# Antibody side chains at a nucleotidyl transferase surface

A binder at this site must accommodate charged arginines and aspartates, nonpolar leucines and a polar loop, all close together. The target is a polymerase nucleotidyl transferase domain-containing protein from Cyanophyceae, and the binder is an antibody Fv. All structures, and all judgments of whether binding rises, falls or holds, are computed rather than measured.

Target sequence: MTSTSPRTEQVLSTLRLHRGDWQKRFHVVDIGIFGSVARGDARPDSDVDVWVRLEPLTPYALVHLKQELETLLSTAVDLVRLRERMNPSLKQRILDEGLRP

Starting design: VH: QVQLVQSGAEVKKPGASVKVSCKASGYTFTKHNIEWVRQAPRQGLEWMGEISGGDGNTRLNQKFKDRVTMTRDTSTSTVYMELSSLRSEDTAVYYCARLGNIVSIDYWGQGTLVTVSS VL: DIVMTQTPLSLSVTPGQPASISCRSSQSLLTSGGNDELYWYLHKPGQPPQLLIYEVSSRFSGVPDRFSGSGSGTDFTLKISRVEAEDVGVYYCMQDLQLPLTFGGGTKVEIK

Predicted structure:
């Protein structure tokens, strides 16, 4: 906890604050970050890598969620859907370094 | 904007090999698989295999496992598919396509016609 | 391998009339997460295939709202409410539940 960078904790706090609303509106069942922000070595202008599970997926949910995340975090968001069938090295990175709010 | 640009048409003799390139742009290459799908004349679409842009690991359709090699070059964001021991039934249009982070295959290359004839 | 069966093999449609294409899979495409991994592609003459519908019913970016998908489990349908000249081509369903990815045999849509 105390070793988490300020930007990492800001992002996690934002996700924590909104995940209940996203569960209701977009069926988000799990969400977190990975990549440089999760590792704590992000540059100030780095995109935020966000992983998400939606059950079920509804029309436009991912587009709207990405837009909201970008607004809330004031930066570009690379939104990745955690699925059985996806790029295996990307999936492994999420499993290895992913952080939940 | 996502773009996949493939190498030009090839004419080969039976027993030869062909190597098709697919240059990606408009996205983070290392975060996506590239799928290879072919279509023989008057036939449907057939998945050949995939390669991770990130680590280069492959998964191949068993039908082609002994004859297909897939590689990638992260410095040029390019994937290569090589099919060896060509037969006339390998005459087809070969497509590369991107596996999306949100959906399945979302964007396709323009296709590369490979003609195998004596 | 999951076998995907499309019907009909071809449709000849008067412009402005509806079209309906059926796709059946040899096993359920439903994931534990509650999503069916069924996709629809259109292969227009002289162009690469393009994604129309992902996960049964969701239209991909830029796809007109006259295209709609439905179904679950093993039975799926693509509907075009009013066929236009630009809709001509071969339609394919595809599953991405497991490798190898497999496609339906295609449905050719023509204007008569």
């Amino acid at each position: 906890m105390t070793s988490t960078s300020p930007r990492t904790e800001q992002v996690l706090s934002t996700l924590r604050l909104h995940r209940g609303d996203w569960q209701k509106r977009f069926h988000v069942v799990d969400i977190g970050i990975f990549g440089s922000v999760a590792r704590g070595d992000a540059r100030p202008d780095s995109d935020v890598d966000v992983w998400v599970r939606l059950e079920p997926l509804t029309p436009y949910a991912l587009v709207h969620l990405k837009q909201e995340l970008e607004t809330l975090l004031s930066t570009a968001v690379d939104l990745v859907r955690l699925r059985e069938r996806m790029n295996p090295s990307l999936k492994q990175r999420i499993l290895d370094e992913g952080l939940r709010p | 904007q996502v773009q996949l640009v493939q190498s030009g048409a090839e004419v080969k003799k039976p027993g030869a090999s062909v190597k098709v390139s697919c240059k990606a742009s408009g996205y983070t290459f290392t975060k996506h698989n590239i799928e290879w799908v072919r279509q023989a004349p008057r036939q449907g679409l057939e998945w050949m295999g995939e390669i991770s842009g990130g680590d280069g690991n492959t998964r191949l359709n068993q039908k082609f496992k002994d004859r297909v090699t897939m590689t990638r070059d992260t410095s040029t964001s390019t994937v290569y598919m090589e099919l060896s021991s060509l037969r006339s039934e390998d005459t087809a249009v070969y497509y590369c396509a991107r596996l999306g982070n949100i959906v399945s295959i979302d964007y396709w290359g323009q296709g590369t016609l490979v003609t195998v004839s004596s | 391998d999951i076998v995907m069966t499309q019907t009909p093999l071809s449709l000849s449609v008067t412009p402005g009339q509806p079209a309906s294409i059926s796709c059946r899979s040899s096993q359920s495409l439903l994931t534990s997460g509650g999503n069916d991994e069924l996709y629809w592609y259109l292969h227009k003459p002289g162009q690469p295939p393009q994604l129309l519908i992902y996960e049964v019913s969701s239209r991909f970016s830029g796809v007109p709202d006259r295209f709609s998908g439905s179904g679950s489990g093993t039975d799926f349908t693509l509907k075009i409410s009013r066929v236009e000249a630009e809709d001509v081509g071969v339609y394919y369903c595809m599953q991405d539940l497991q490798l190898p990815l497999t496609f339906g045999g295609g449905t050719k849509v023509e204007i008569k």

Binder residues are labelled VH or VL, and numbering is sequential along each chain. Each trial mutates the baseline, the best design up to that point.

## CDR-H2 and CDR-L3

Trial 1 combines D to L at VH position 55 with L to F at VL position 101, and is predicted to destabilize the complex greatly. In the baseline, VH D55 rests against target S89 and VL L101 grazes target R85. The variant cannot be placed reliably on the target, so contacts cannot explain the loss or assign it to either mutation.

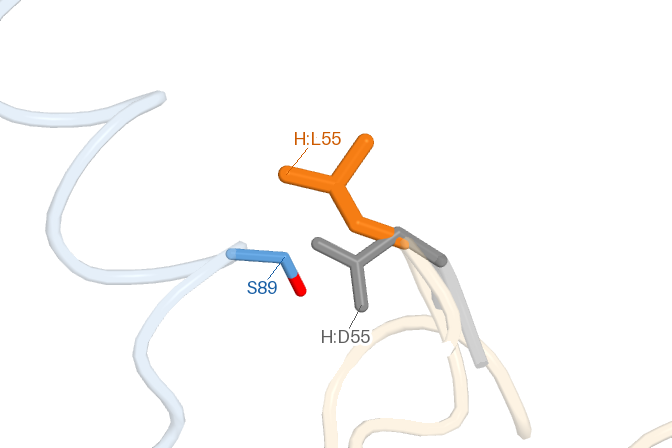
D to L at VH position 55 beside target S89, with the old side chain gray, the new one orange and the target blue. Throughout, dashed lines are the polar contacts of just the one model drawn; the text counts only contacts that most of the models share.

## CDR-H3 and the neighboring VL loops

The likely effect of trial 2, I to L at VH position 102, is that predicted binding gets much stronger. VH I102 packs against target L62 and hydrogen-bonds through its backbone to target R81. Leucine keeps both contacts and adds packing against target L79, V80 and R81, while VL Y54 also reaches target L62. Moving the branch one carbon outward apparently fits this largely nonpolar patch better. The variant becomes the baseline.

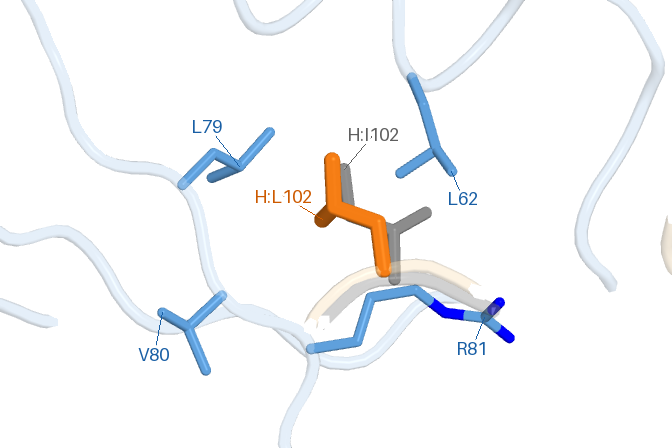
I to L at VH position 102, with target L62, L79, V80 and R81.

Versus the baseline, trial 3, with G to L at VL position 34 and E to L at VL position 55, is expected to be the weaker binder. VL L34 packs against target P56, which glycine only skims. VL L55 lies against target L57 and R81 but loses the glutamate's salt bridge to that arginine. VL E37 takes up the bridge, while VL Y54 leaves target L57 and L62. The losses may outweigh the gains, although neither mutation is isolated.

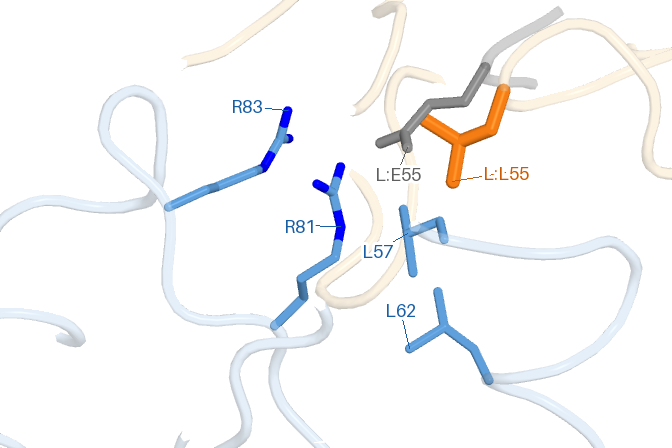
E to L at VL position 55, with target L57, L62, R81 and R83.

## Around target N87 and S89

Trial 4, S to D at VH position 52 with S to G at VH position 104, is predicted to stabilize the complex. VH S52 hydrogen-bonds to target N87 and packs against target P88. Aspartate does the same and also bonds to the side chain and backbone of target S89, replacing a hydrogen bond from VH D55. VH position 104 stays at the fringe of target R83, which gains a salt bridge with VL E55. A carboxylate plausibly suits the loop's hydrogen-bond donors, but the glycine may also contribute. Both mutations enter the baseline.

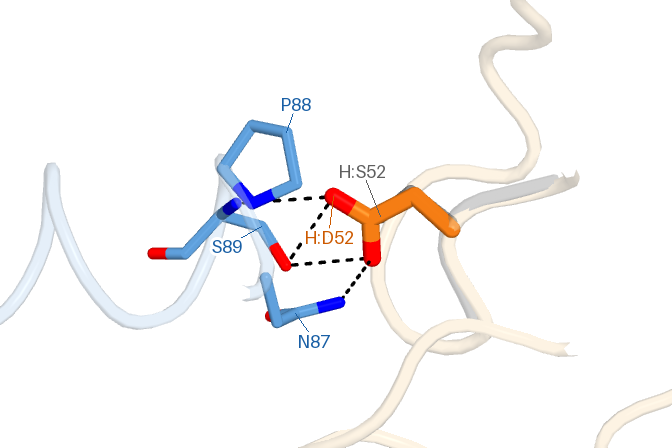
S to D at VH position 52, with target N87, P88 and S89.

In trial 5, T to I at VH position 30 makes predicted binding neither stronger nor weaker. Either side chain scarcely reaches target N87 and S89, so the added hydrophobicity seems to go unused. The baseline keeps threonine.

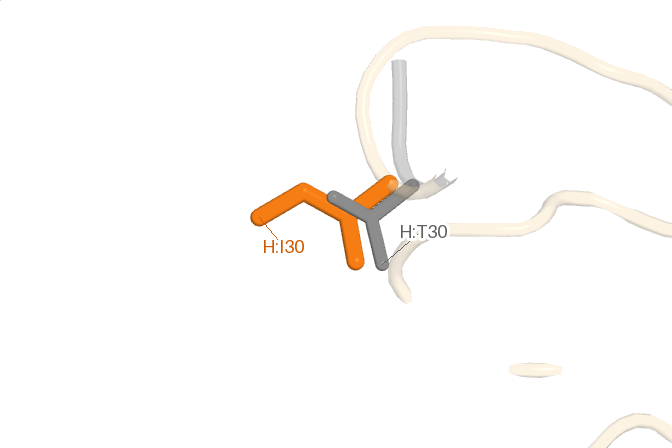
T to I at VH position 30, with no target residue near enough to draw.

## CDR-H3 and CDR-L1

Trial 6, with L to D at VH position 99 and V to I at VH position 103, is modelled as a far weaker binder than the baseline. VH position 99 trades packing against target M86 for salt bridges with target R83 and R85. VH position 103 loses its backbone hydrogen bond to target R83 and only brushes target L62. The new charge pairs apparently fail to repay these losses, though either mutation could be responsible.

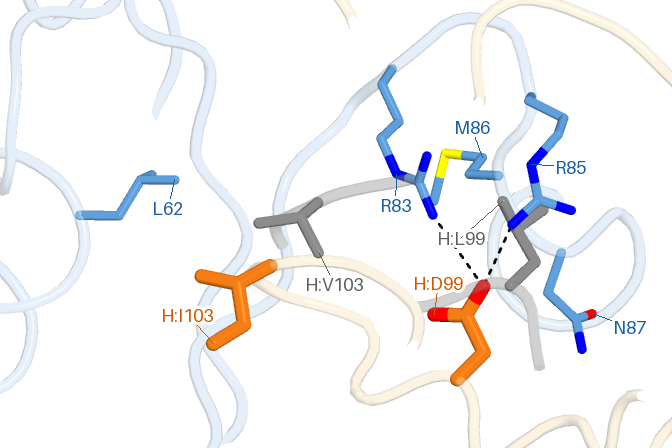
L to D at VH position 99 and V to I at VH position 103, with target L62, R83, R85, M86 and N87.

Trial 7 pairs L to V at VH position 99 with N to S at VL position 35, and the modelled outcome is a much less stable complex. Valine no longer packs against target M86. Serine gives up the asparagine's hydrogen bonds to the backbone of target L54 and L57, along with packing against target P56. Salt bridges from VH E35 to target R85 and VL E55 to target R83 also disappear. Both replacements may be too short.

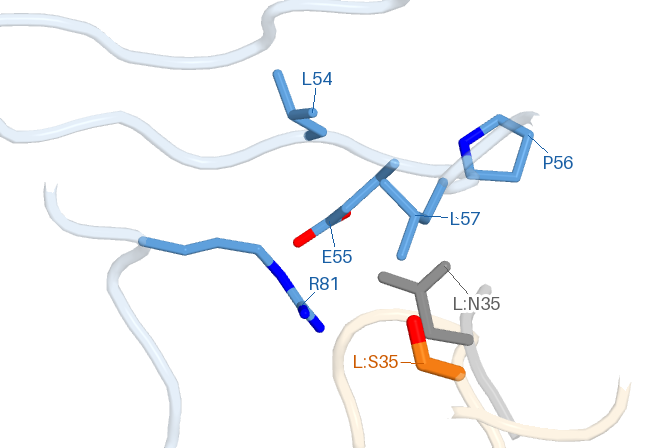
N to S at VL position 35, with target L54, E55, P56, L57 and R81.

## Along the target segment from R85 to S89

The expected effect of trial 8, D to R at VH position 55, is that binding stays about the same. Arginine keeps the packing against target S89 and adds a backbone hydrogen bond to it. Tolerance of the reversal suggests that charge matters little here. Aspartate stays in the baseline.

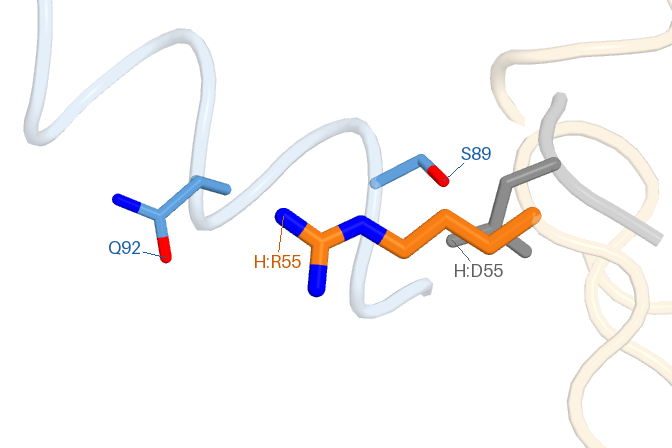
D to R at VH position 55, with target S89 and Q92.

Trial 9, E to D at VH position 50, is predicted to bind about as well as the baseline. Both acids form a salt bridge with target R85, so the shorter reach appears sufficient. The mutation is not carried forward.

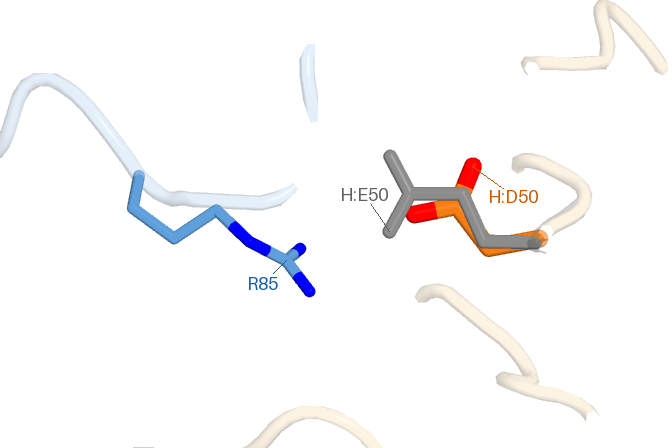
E to D at VH position 50, with target R85.

Trial 10, D to E at VH position 52, is predicted to destabilize the complex. Glutamate still rests against target P88 but loses the hydrogen bonds to target N87 and S89. Because the charge is unchanged, the extra methylene presumably carries the carboxylate out of alignment.

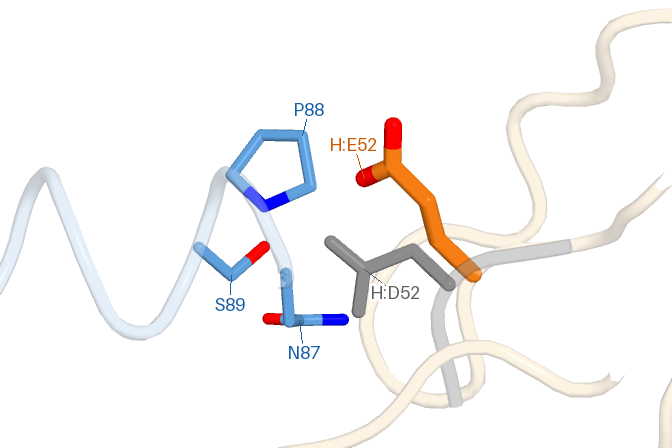
D to E at VH position 52, with target N87, P88 and S89.

With T to Q at VH position 30, trial 11 is expected neither to strengthen nor to weaken binding. Glutamine, like threonine, makes only glancing contact with target N87 and S89, consistent with a peripheral position. The baseline stands.

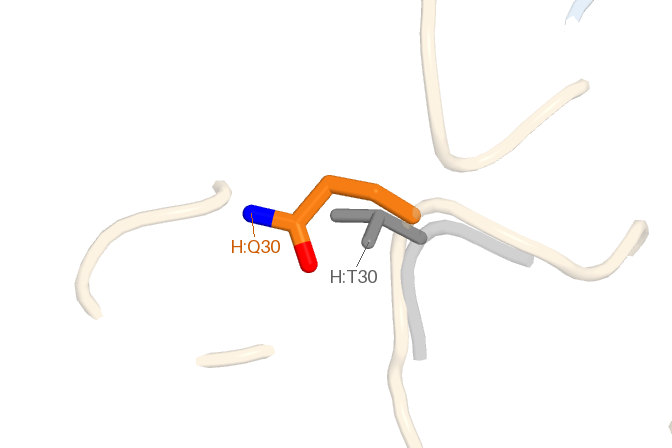
T to Q at VH position 30, with no target residue within drawing range.

Versus the baseline, trial 12, L to Q at VL position 99, is modelled as an equally good binder. Both residues sit at the edge of target R85, which may explain the tolerance. VH V103 loses its backbone hydrogen bond to target R83 without evident cost. Leucine is retained.

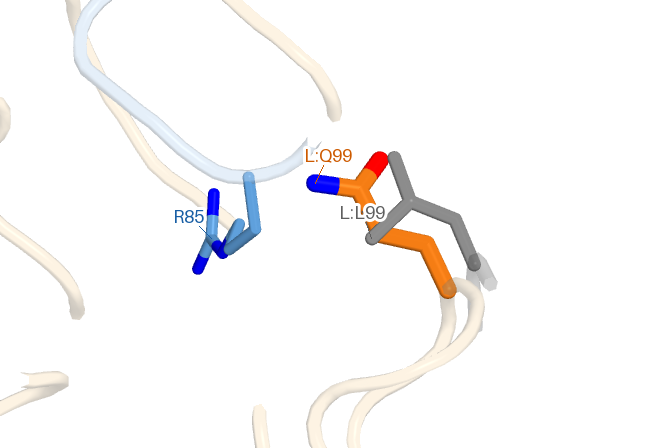
L to Q at VL position 99, with target R85.

## CDR-H3 and surrounding glycines

The computed outcome of trial 13, G to E at VH position 100, is a less stable complex. Glycine's backbone hydrogen-bonds to target R83, whereas glutamate hardly contacts that arginine despite its opposite charge. Neighboring VH N101 shifts from target V80 and R81 toward target R83, M86 and N87, and VH K31 loses its salt bridge with target D49. Adding a side chain seems to reshape the loop.

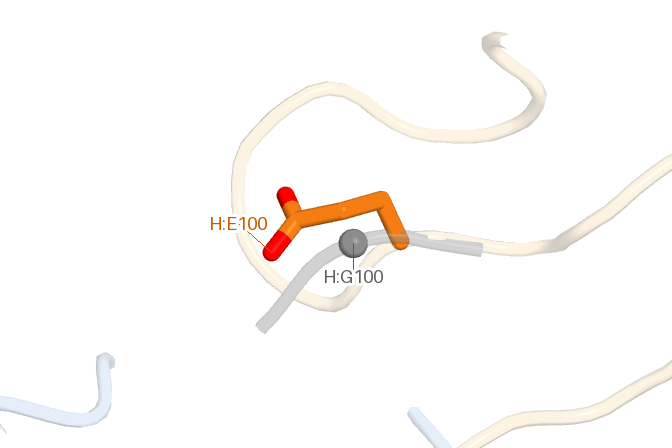
G to E at VH position 100, with no target residue close enough to show.

Trial 14 combines G to E at VH position 100 with G to I at VL position 34, and predicted binding becomes much weaker. Isoleucine packs against target E55 and P56, where glycine makes little contact. However, the backbone bonds from VH position 100 to target R83 and between VH N101 and target R81 are again lost. The larger drop than in trial 13 suggests that isoleucine adds a cost in this background, which its contacts do not explain.

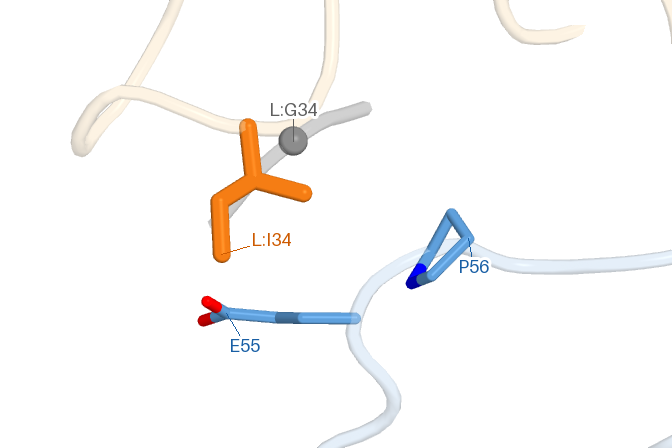
G to I at VL position 34, with target E55 and P56.

Trial 15, with G to A at VH position 53 and L to D at VH position 99, is expected to be a much weaker binder than the baseline. Alanine loses glycine's faint contact with target N87. Aspartate forms a salt bridge with target R85 but again gives up packing against target M86. The parallel with trial 6 implicates the aspartate without isolating it.

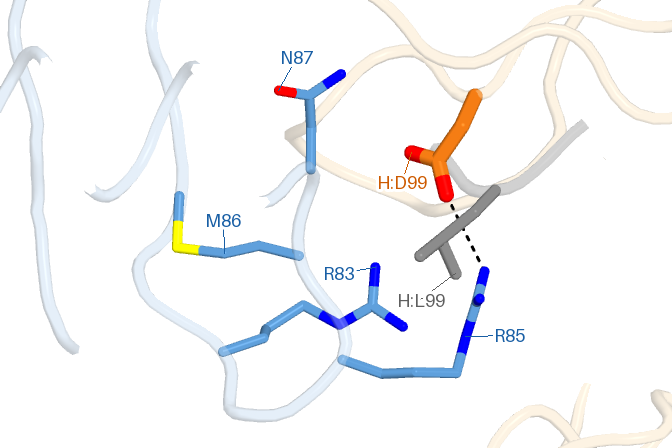
L to D at VH position 99, with target R83, R85, M86 and N87.

Trial 16, L to F at VH position 99, is predicted to destabilize the complex sharply. Phenylalanine keeps the packing against target M86 and extends it to target R85, so the contacts do not explain the loss. The rigid ring may be too bulky for this space.

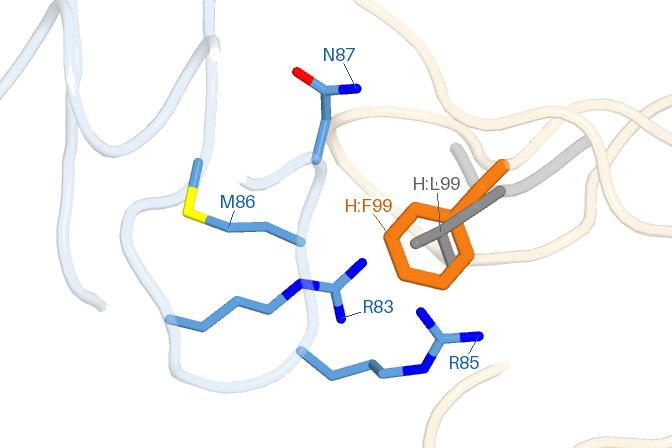
L to F at VH position 99, with target R83, R85, M86 and N87.

## The whole interface

The best design comes from trial 4 and is predicted to bind far better than the start. It carries S to D at position 52, I to L at position 102 and S to G at position 104, all in VH.

Final design: VH: QVQLVQSGAEVKKPGASVKVSCKASGYTFTKHNIEWVRQAPRQGLEWMGEIDGGDGNTRLNQKFKDRVTMTRDTSTSTVYMELSSLRSEDTAVYYCARLGNLVGIDYWGQGTLVTVSS VL: DIVMTQTPLSLSVTPGQPASISCRSSQSLLTSGGNDELYWYLHKPGQPPQLLIYEVSSRFSGVPDRFSGSGSGTDFTLKISRVEAEDVGVYYCMQDLQLPLTFGGGTKVEIK

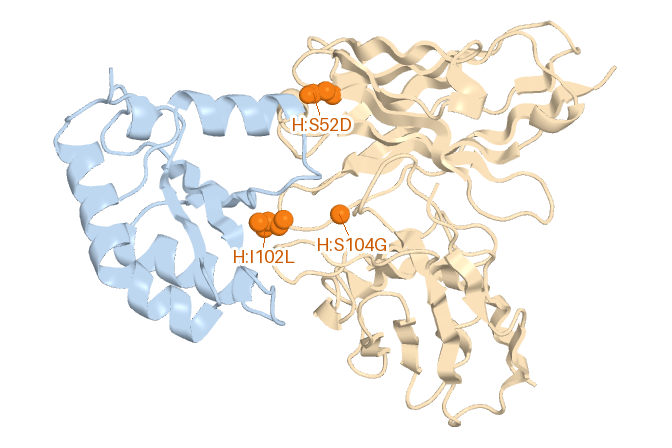
The final complex, with the target pale blue, the binder pale orange and the side chains that differ from the start as orange spheres.

The predictions favor closely fitted leucines in CDR-H3: VH L102 against target L62 and L79 to R81, and VH L99 against target M86. They also favor glycine at VH position 100, whose backbone meets target R83, and a short hydrogen-bond acceptor beside target N87 and S89, namely VH D52, tested together with VH G104.

In the model, complementary charges surround this core. VH E35, VH E50 and VL D96 pair with target R85, VL E55 with target R81 and R83, and VH K31 with target D49 and D78. The amide of VL N35 holds the target backbone. VH positions 30, 50 and 55 and VL position 99 tolerate the single mutations tried.

The predictions argue against an aromatic ring at VH position 99 and glutamate at VH position 52 or 100. On the less direct evidence of paired mutations, they also discourage aspartate or valine at VH position 99, bulk at VL position 34, a shorter residue at VL position 35 and removal of the acid at VL position 55.